The binder covered an exposed strand of its target, a DNA repair protein from Bacteroidota, along with the helix leading into that strand and a neighbouring patch of strand and helix rich in nonpolar side chains.

Target sequence: MEKRLSLETLNNVAEIEIVYRKKVNCKVSERPQVTSSADTYEILMHYWNQDKIELLEEFKVLFLSRSNRVLQIIPLSQGGVTGTVADPRLILATALKVNACQLILTHNHPSGSLKPSRADEELTQRIKSAAAYHDIRLLDHLIVSSEGYYSFADEGNL

Starting binder, an 87-residue minibinder: QSPLERFGETLRGARNPVFRPAEPDPESYALGRRILAEHGVENYVEVQAPEPEVPLPPGVKRFIVDYTDPDGEEWEITLTLRFRESR

This is the structural model for those sequences.
Amino acid sequence: MEKRLSLETLNNVAEIEIVYRKKVNCKVSERPQVTSSADTYEILMHYWNQDKIELLEEFKVLFLSRSNRVLQIIPLSQGGVTGTVADPRLILATALKVNACQLILTHNHPSGSLKPSRADEELTQRIKSAAAYHDIRLLDHLIVSSEGYYSFADEGNL
Amino acid sequence: QSPLERFGETLRGARNPVFRPAEPDPESYALGRRILAEHGVENYVEVQAPEPEVPLPPGVKRFIVDYTDPDGEEWEITLTLRFRESR
């Protein structure tokens, strides 16, 4: 059981800022359908905090319905490892929880580099294989920056 | 109603909250968990923060929560705390 936050800690806060940012302004049936990597990138750029895209490396997963509609975009990462590598077990557990039929892996490189690492390639293949056992299709893996993207599917590396 | 009380009320009504600190240090995880527990938010998934390329300024802690509201709309909350002793 975690101890309560001390009164001294709370009293030492000079400023609290809370920003609420709506990601999708429609019901699931009205959400955008993904038909291409370009569609995915446009959706991601609406959801990705532009103040953070050049500062923080984030790994996000798009969870999609059977009809390619975006159900959720959730940040996920691999536990116990510094950097961008995400935990396949967490990705699949989340996919099952939200009843996704398809998923797209995404992450940014704050530097602006769009070149996949060996770890990116290995993760992609692991997720593709593991998802298939659960009848979940990995549609793509995008590496994004403020100026563009790399798509594993477009480049024949999926 | 204070900003943190509203934050807690919002997340208690939410579906599928996903929480992470902006920095991967243990104190940030611990503080975020305390804030959520203090405000009765228990049903969430905690994910690991990646190492940021640019650290937060001294005396600043930041937390991100992705959630679905009762109407099915998806949101991101960014909670930033700035502490008085910033050395």

The binder's third strand paired with the target's backbone from N12 to K23, while its first helix lay on the target's I16, I18 and Y20. On the neighbouring patch, binder V18 and V47 met the target's I74 and L76. All structures and changes in affinity described here were computed, and however reasonable they look, none was measured. Mutated positions always refer to the binder.

## Variant 1: positions 53 and 83

E to M at position 53, with F to D at position 83, left predicted affinity about the same. In the third strand, F83 had rested on the target's T9, N12 and V13, a patch the small, charged aspartate only brushed. Loop residue M53 reached the target's L55, so a gain there may have offset a loss.

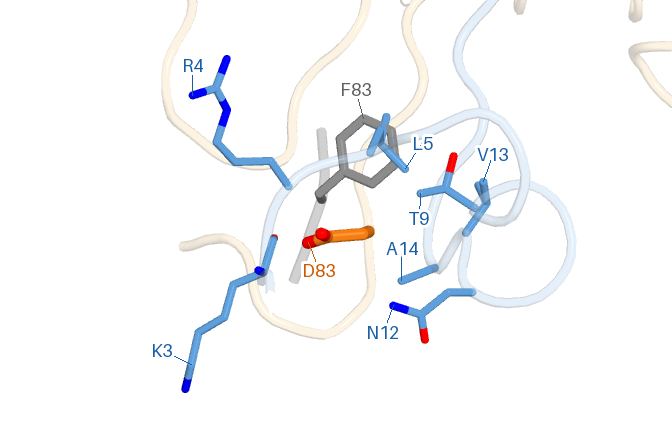
F to D at position 83 near target T9, N12 and V13, with the old side chain gray, the new one orange and target residues blue. Here and below, any dashes link polar atoms that lie close in one sampled model; the text goes by what most predictions agree on, which may be fewer bonds.

## Variant 2: position 68

Changing T to A at position 68 made no real difference to predicted affinity. This second-strand threonine had only grazed the target's Q72, and alanine made no lasting contact. The hydroxyl apparently contributed little in the starting design.

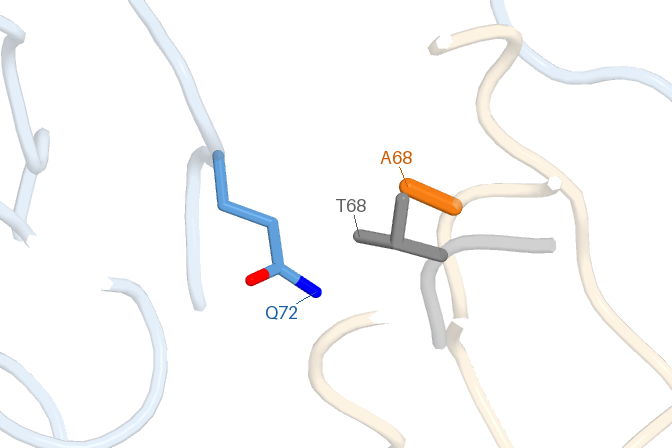
T to A at position 68, beside target Q72.

## Variant 3: position 48

With Q to K at position 48, predicted affinity held steady. The loop glutamine had skimmed the target's S77, Q78 and G79, whereas lysine found no stable partner. Elsewhere, binder L31 gained contact with target T9, and binder E74 lost its salt bridge to target R31.

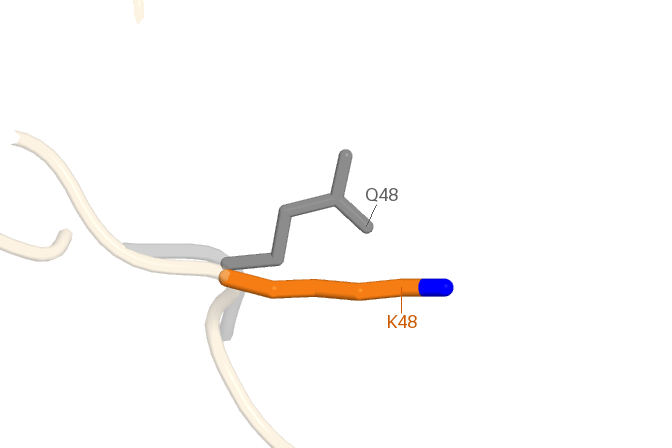
Q to K at position 48, with the old binder laid onto the new pose and no target residue close enough to draw.

## Variant 4: position 78

Predicted affinity was essentially unchanged by T to Q at position 78. Both residues hydrogen-bonded to the target's V19 backbone to backbone, a form of strand pairing that needs no particular side chain.

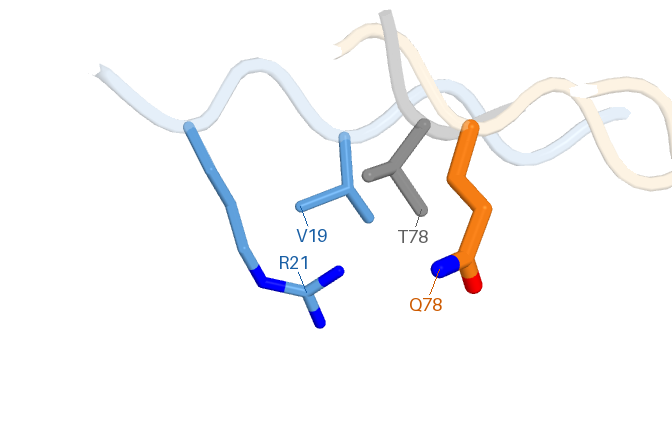
T to Q at position 78, with target V19 and R21.

## Variant 5: position 48

Q to E at position 48 had no clear effect on predicted affinity. Glutamate exchanged the glutamine's faint contacts for an equally faint one with the target's L76. Neither sign of charge seemed to find a partner here.

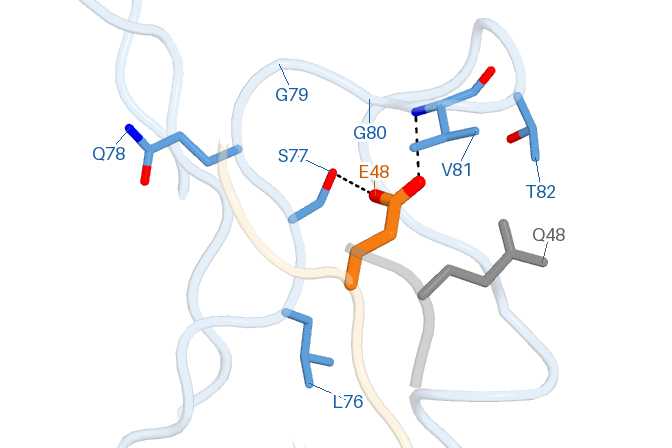
Q to E at position 48, along target L76 to T82.

## Variant 6: positions 48 and 85

Combining Q to L at position 48 with E to T at position 85 kept predicted affinity level. Leucine merely brushed the target's L76, probably burying too little surface to matter, and loop position 85 had no lasting contact in either form. The starting binder remained the working design.

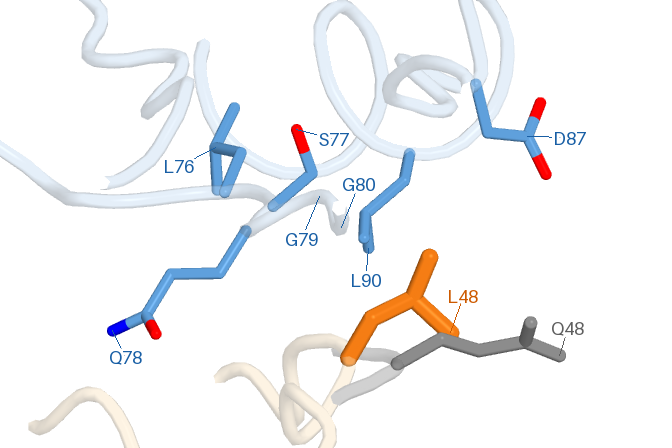
Q to L at position 48, near target L76, S77, Q78 and L90.

## Variant 7: positions 50 and 74

P to L at position 50 and E to L at position 74 together increased predicted affinity. The loop proline had hardly reached the target, but leucine settled against its P75, L76 and S77. In the third strand, L74 gave up the salt bridge to target R31, kept the backbone pairing with K23 and added packing on I73. Binder N16 also gained a backbone hydrogen bond to target Q72.

Both leucines plausibly helped by covering nonpolar surface, though their shares could not be separated. Both entered the working design.

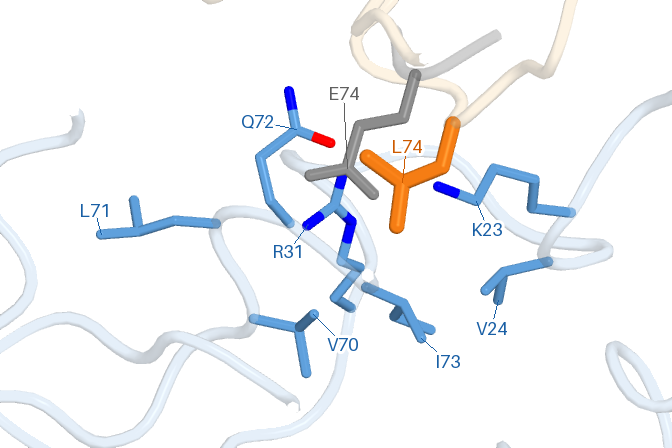
E to L at position 74, among target K23, R31, Q72 and I73.

## Variant 8: positions 15 and 51

Predicted affinity stayed much the same after R to I at position 15 and E to R at position 51. Both loop sites were peripheral: isoleucine grazed the target's Q72 as arginine had, and position 51 lost a faint contact with Q78. A new backbone hydrogen bond from binder E46 to target K97 brought no evident benefit.

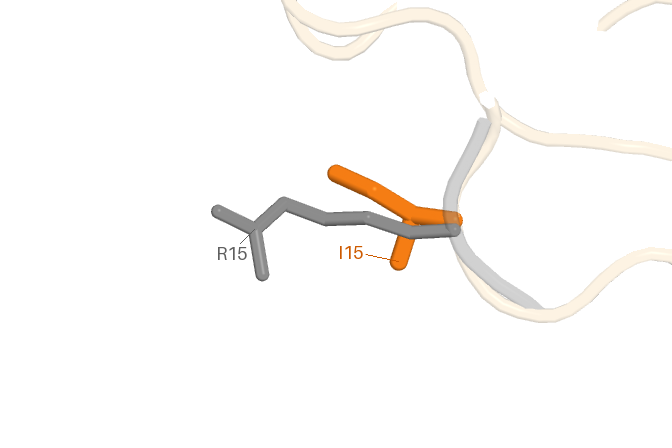
R to I at position 15, with no target residue close enough to draw.

## Variant 9: positions 16 and 83

N to A at position 16, paired with F to Y at position 83, increased predicted affinity. Position 16 lost its backbone hydrogen bond to the target's Q72, but the small methyl group nestled against K97 and V98. Tyrosine preserved the ring's packing on target T9, N12 and V13 and added a hydrogen bond to the T9 backbone. Binder N43 also bonded to target K97, and binder Y67 and T68 to Q72. Either mutation could have driven the gain, and both were carried forward.

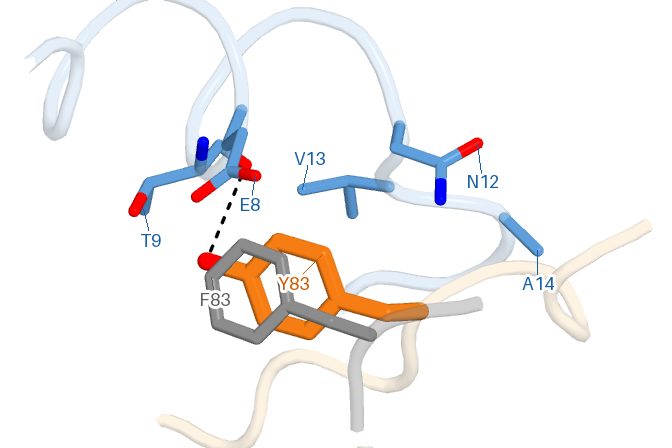
F to Y at position 83, against target T9, N12 and V13.

## Variant 10: positions 20 and 74

R to N at position 20 and L to H at position 74 sharply decreased predicted affinity. First-strand R20 had lightly touched the target's P75, which asparagine did not. Histidine retained the pairing with target K23 and hydrogen-bonded to Q72, but left I73. The whole binder shifted, its F7 coming off target I18 and its A16 off K97 and V98. A polar ring may have fitted the leucine's niche poorly, although the loss of the arginine could also have been responsible.

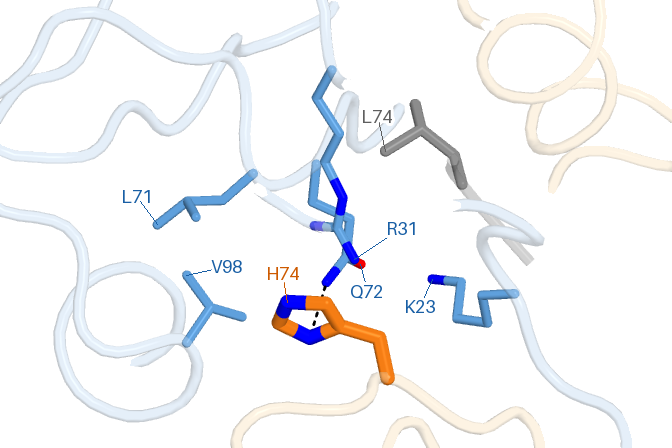
L to H at position 74 near target K23, Q72 and V98, with the old binder laid onto the new pose.

## Variant 11: position 17

With P to I at position 17, predicted affinity increased greatly. Neither residue made lasting contact with the target, so the effect appeared indirect. Binder A16 gained a backbone hydrogen bond to target Q72 while leaving K97, and binder D66 and E73 gained packing on target K23 and K27.

Proline restricts the backbone and lacks an amide hydrogen, so replacing it may have let the loop between binder A16 and V18 settle better. The mutation joined the working design.

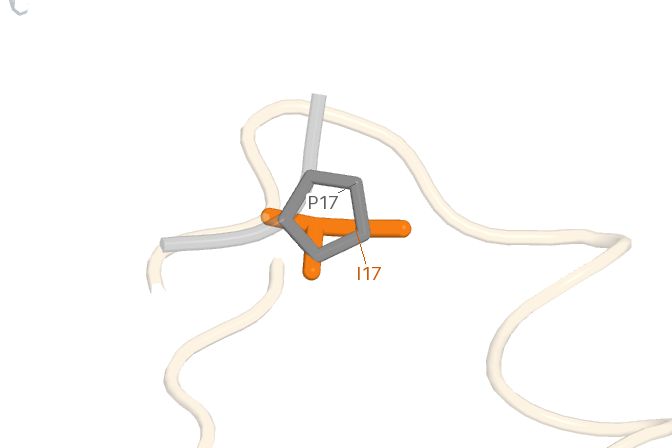
P to I at position 17, with no target residue near enough to be shown.

## Variant 12: position 18

V to M at position 18 caused a large decrease in predicted affinity. The first-strand valine had sat on the target's I74, and methionine reached further, to F63, Q72 and T94 as well. Yet binder R20 lost its hydrogen bond to the target's P75 backbone, binder V47 left L76, and binder D66 left I74. The longer side chain seemed to prop the surfaces apart at its neighbours' expense.

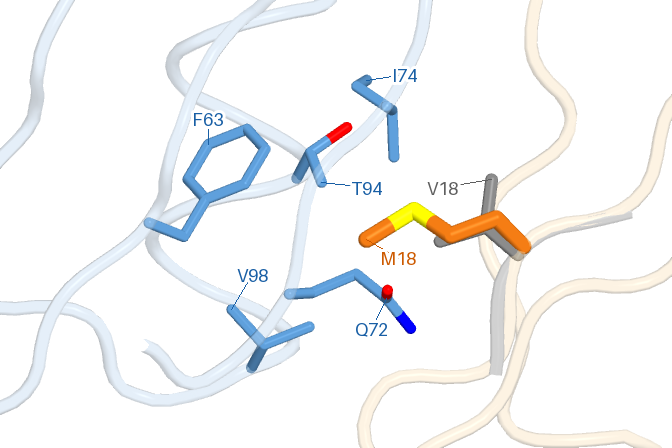
V to M at position 18, among target F63, Q72, I74 and T94.

## Variant 13: positions 10 and 18

Predicted affinity decreased steeply with T to I at position 10 and V to R at position 18. Isoleucine in the first helix lay on the target's Y20 just as threonine had. Arginine, however, abandoned target I74 and only grazed C26. The binder shifted, and its A16 and R20 lost their holds on target Q72, V98 and P75. Given the methionine result, a long, charged residue at this snug nonpolar site was the likelier cause.

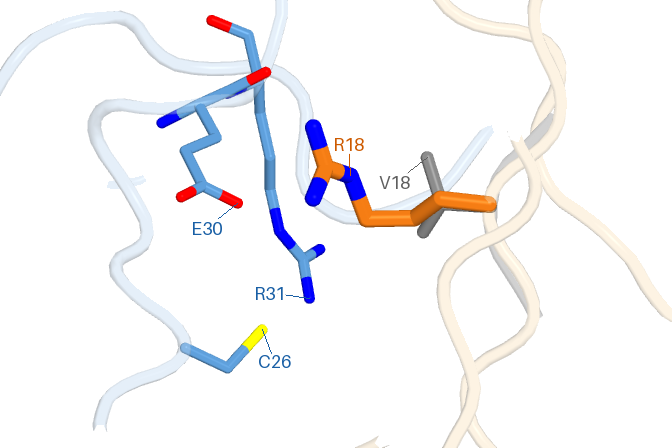
V to R at position 18 near target C26, E30 and R31, with the old binder laid onto the new pose.

## Variant 14: positions 50 and 83

L to P at position 50, together with Y to Q at position 83, decreased predicted affinity by a wide margin. Proline kept contact with the target's Q78 but not P75 or S77, and binder R20 and E51 lost hydrogen bonds to that stretch. Glutamine only skimmed target N12 and V13, where tyrosine had packed. Since an earlier variant had tolerated aspartate at 83, the proline was the stronger suspect, though neither mutation was tested alone.

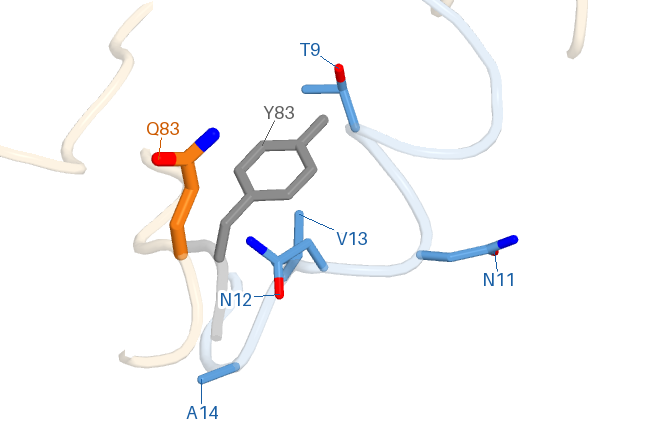
Y to Q at position 83, beside target T9, N12 and V13.

## Variant 15: positions 34 and 53

R to L at position 34 and E to G at position 53 produced no appreciable change in predicted affinity. The second-helix leucine lay against the target's E2 and L5, where arginine had only grazed T9, and glycine stayed peripheral. The backbone hydrogen bond to target Q78 passed from binder E51 to P52. The added packing may have been too exposed to count.

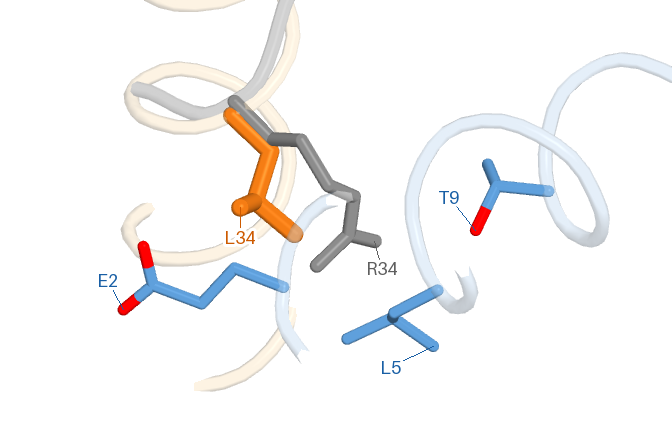
R to L at position 34, with target E2, L5 and T9.

## Variant 16: positions 31 and 73

After L to Y at position 31 and E to L at position 73, predicted affinity decreased markedly. The second-helix tyrosine made fuller contact with the target's T9. But third-strand E73 had packed on target K27 and V28 and hydrogen-bonded to S29 and to the backbone of V28 and S29. Leucine, with no polar side-chain atoms, kept none of this. That loss was the more evident explanation, although the bulkier tyrosine may have contributed.

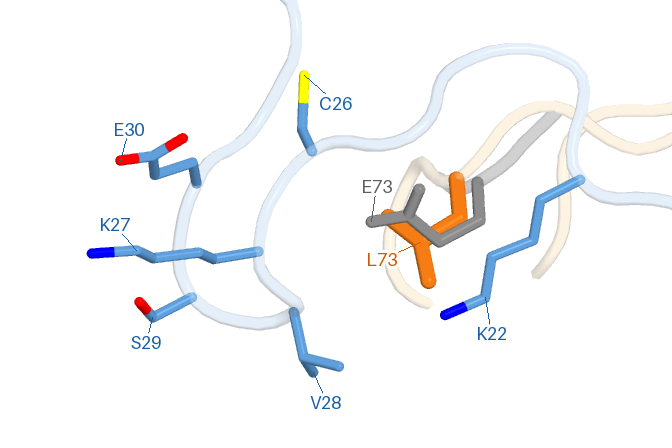
E to L at position 73, near target K27, V28 and S29.

## Variant 17: positions 67 and 81

Y to V at position 67 and L to I at position 81 decreased predicted affinity. Second-strand position 67 had only faint contacts before and after. In the third strand, L81 had packed on the target's L10, V13 and I16, and the differently branched isoleucine missed V13. Binder A16, D66 and E73 also lost contacts with target Q72, K23 and K27. A poorer fit at 81 or altered packing within the binder could each have been the cause.

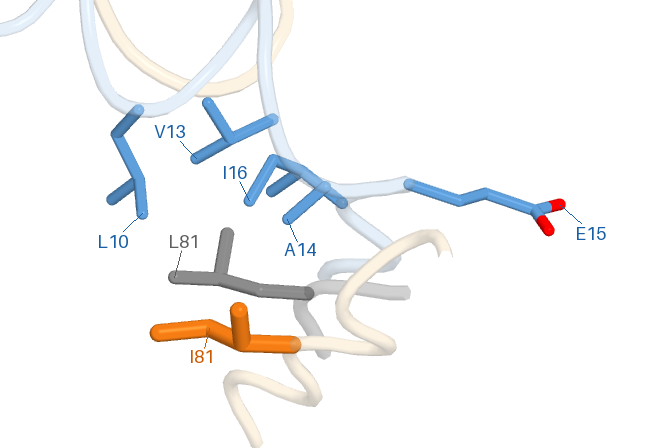
L to I at position 81, against target L10, V13 and I16.

## Variant 18: positions 38 and 51

A decrease in predicted affinity followed E to Q at position 38 and E to Y at position 51. The second-helix glutamine kept contact with the target's S6 and hydrogen-bonded to T9, but left L5. Position 51 lost its backbone hydrogen bond to target Q78. That bond had seemed replaceable in variant 15, and these small changes did not clearly explain the result.

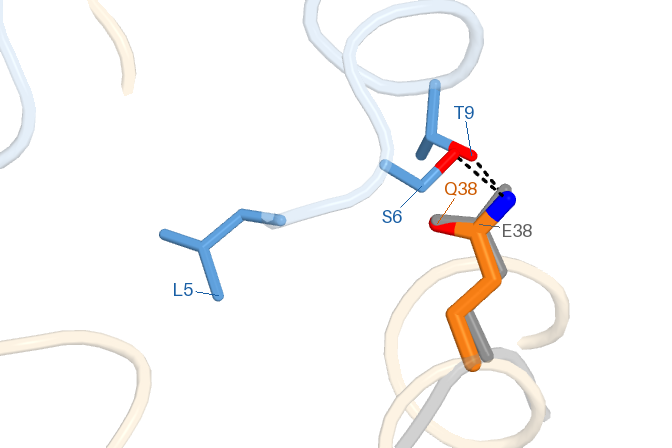
E to Q at position 38, with target L5, S6 and T9.

## The resulting design

Variant 11 was the best overall, with a confidently modelled interface and far higher predicted affinity than the start. It carried N to A at position 16, P to I at 17, P to L at 50, E to L at 74 and F to Y at 83.

Final sequence: QSPLERFGETLRGARAIVFRPAEPDPESYALGRRILAEHGVENYVEVQALEPEVPLPPGVKRFIVDYTDPDGELWEITLTLRYRESR

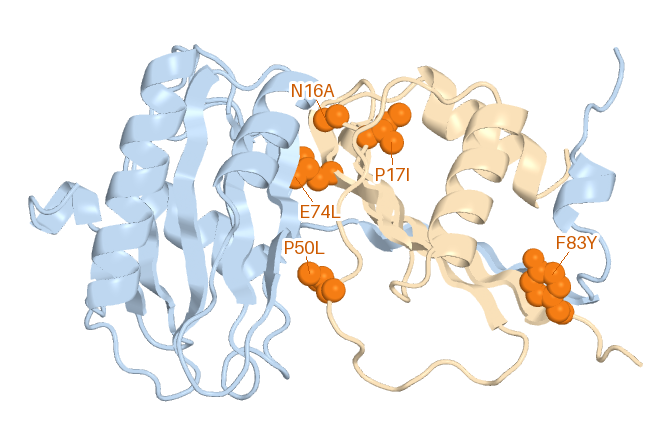
The final complex, with the target pale blue, the binder pale orange and side chains that differ from the start as orange spheres.

## What this target wants

The predictions favored a binder whose strand, from position 74 to 84, paired with the target's backbone from K23 to N12. Nonpolar side chains flanked that pairing: binder F7 and L79 on target I18, W75 and I77 on Y20, and L81 against L10, V13 and I16. Of these, only L81 was varied.

On the neighbouring patch, the clearest preferences came from single mutations: compact valine at position 18 against target I74, and isoleucine over proline at 17. Paired mutations suggested leucine at 50 along target P75 to Q78, leucine at 74 beside I73, and a hydrogen-bonding glutamate at 73 for V28 and S29. Alanine at 16 and tyrosine at 83 were favored together, while positions 48, 53 and 78 tolerated change.

The models argued against long side chains at 18 and, less certainly, against proline at 50, histidine at 74 and a nonpolar residue at 73. Extra contact did not by itself increase predicted affinity, particularly when it displaced neighbours that already fitted.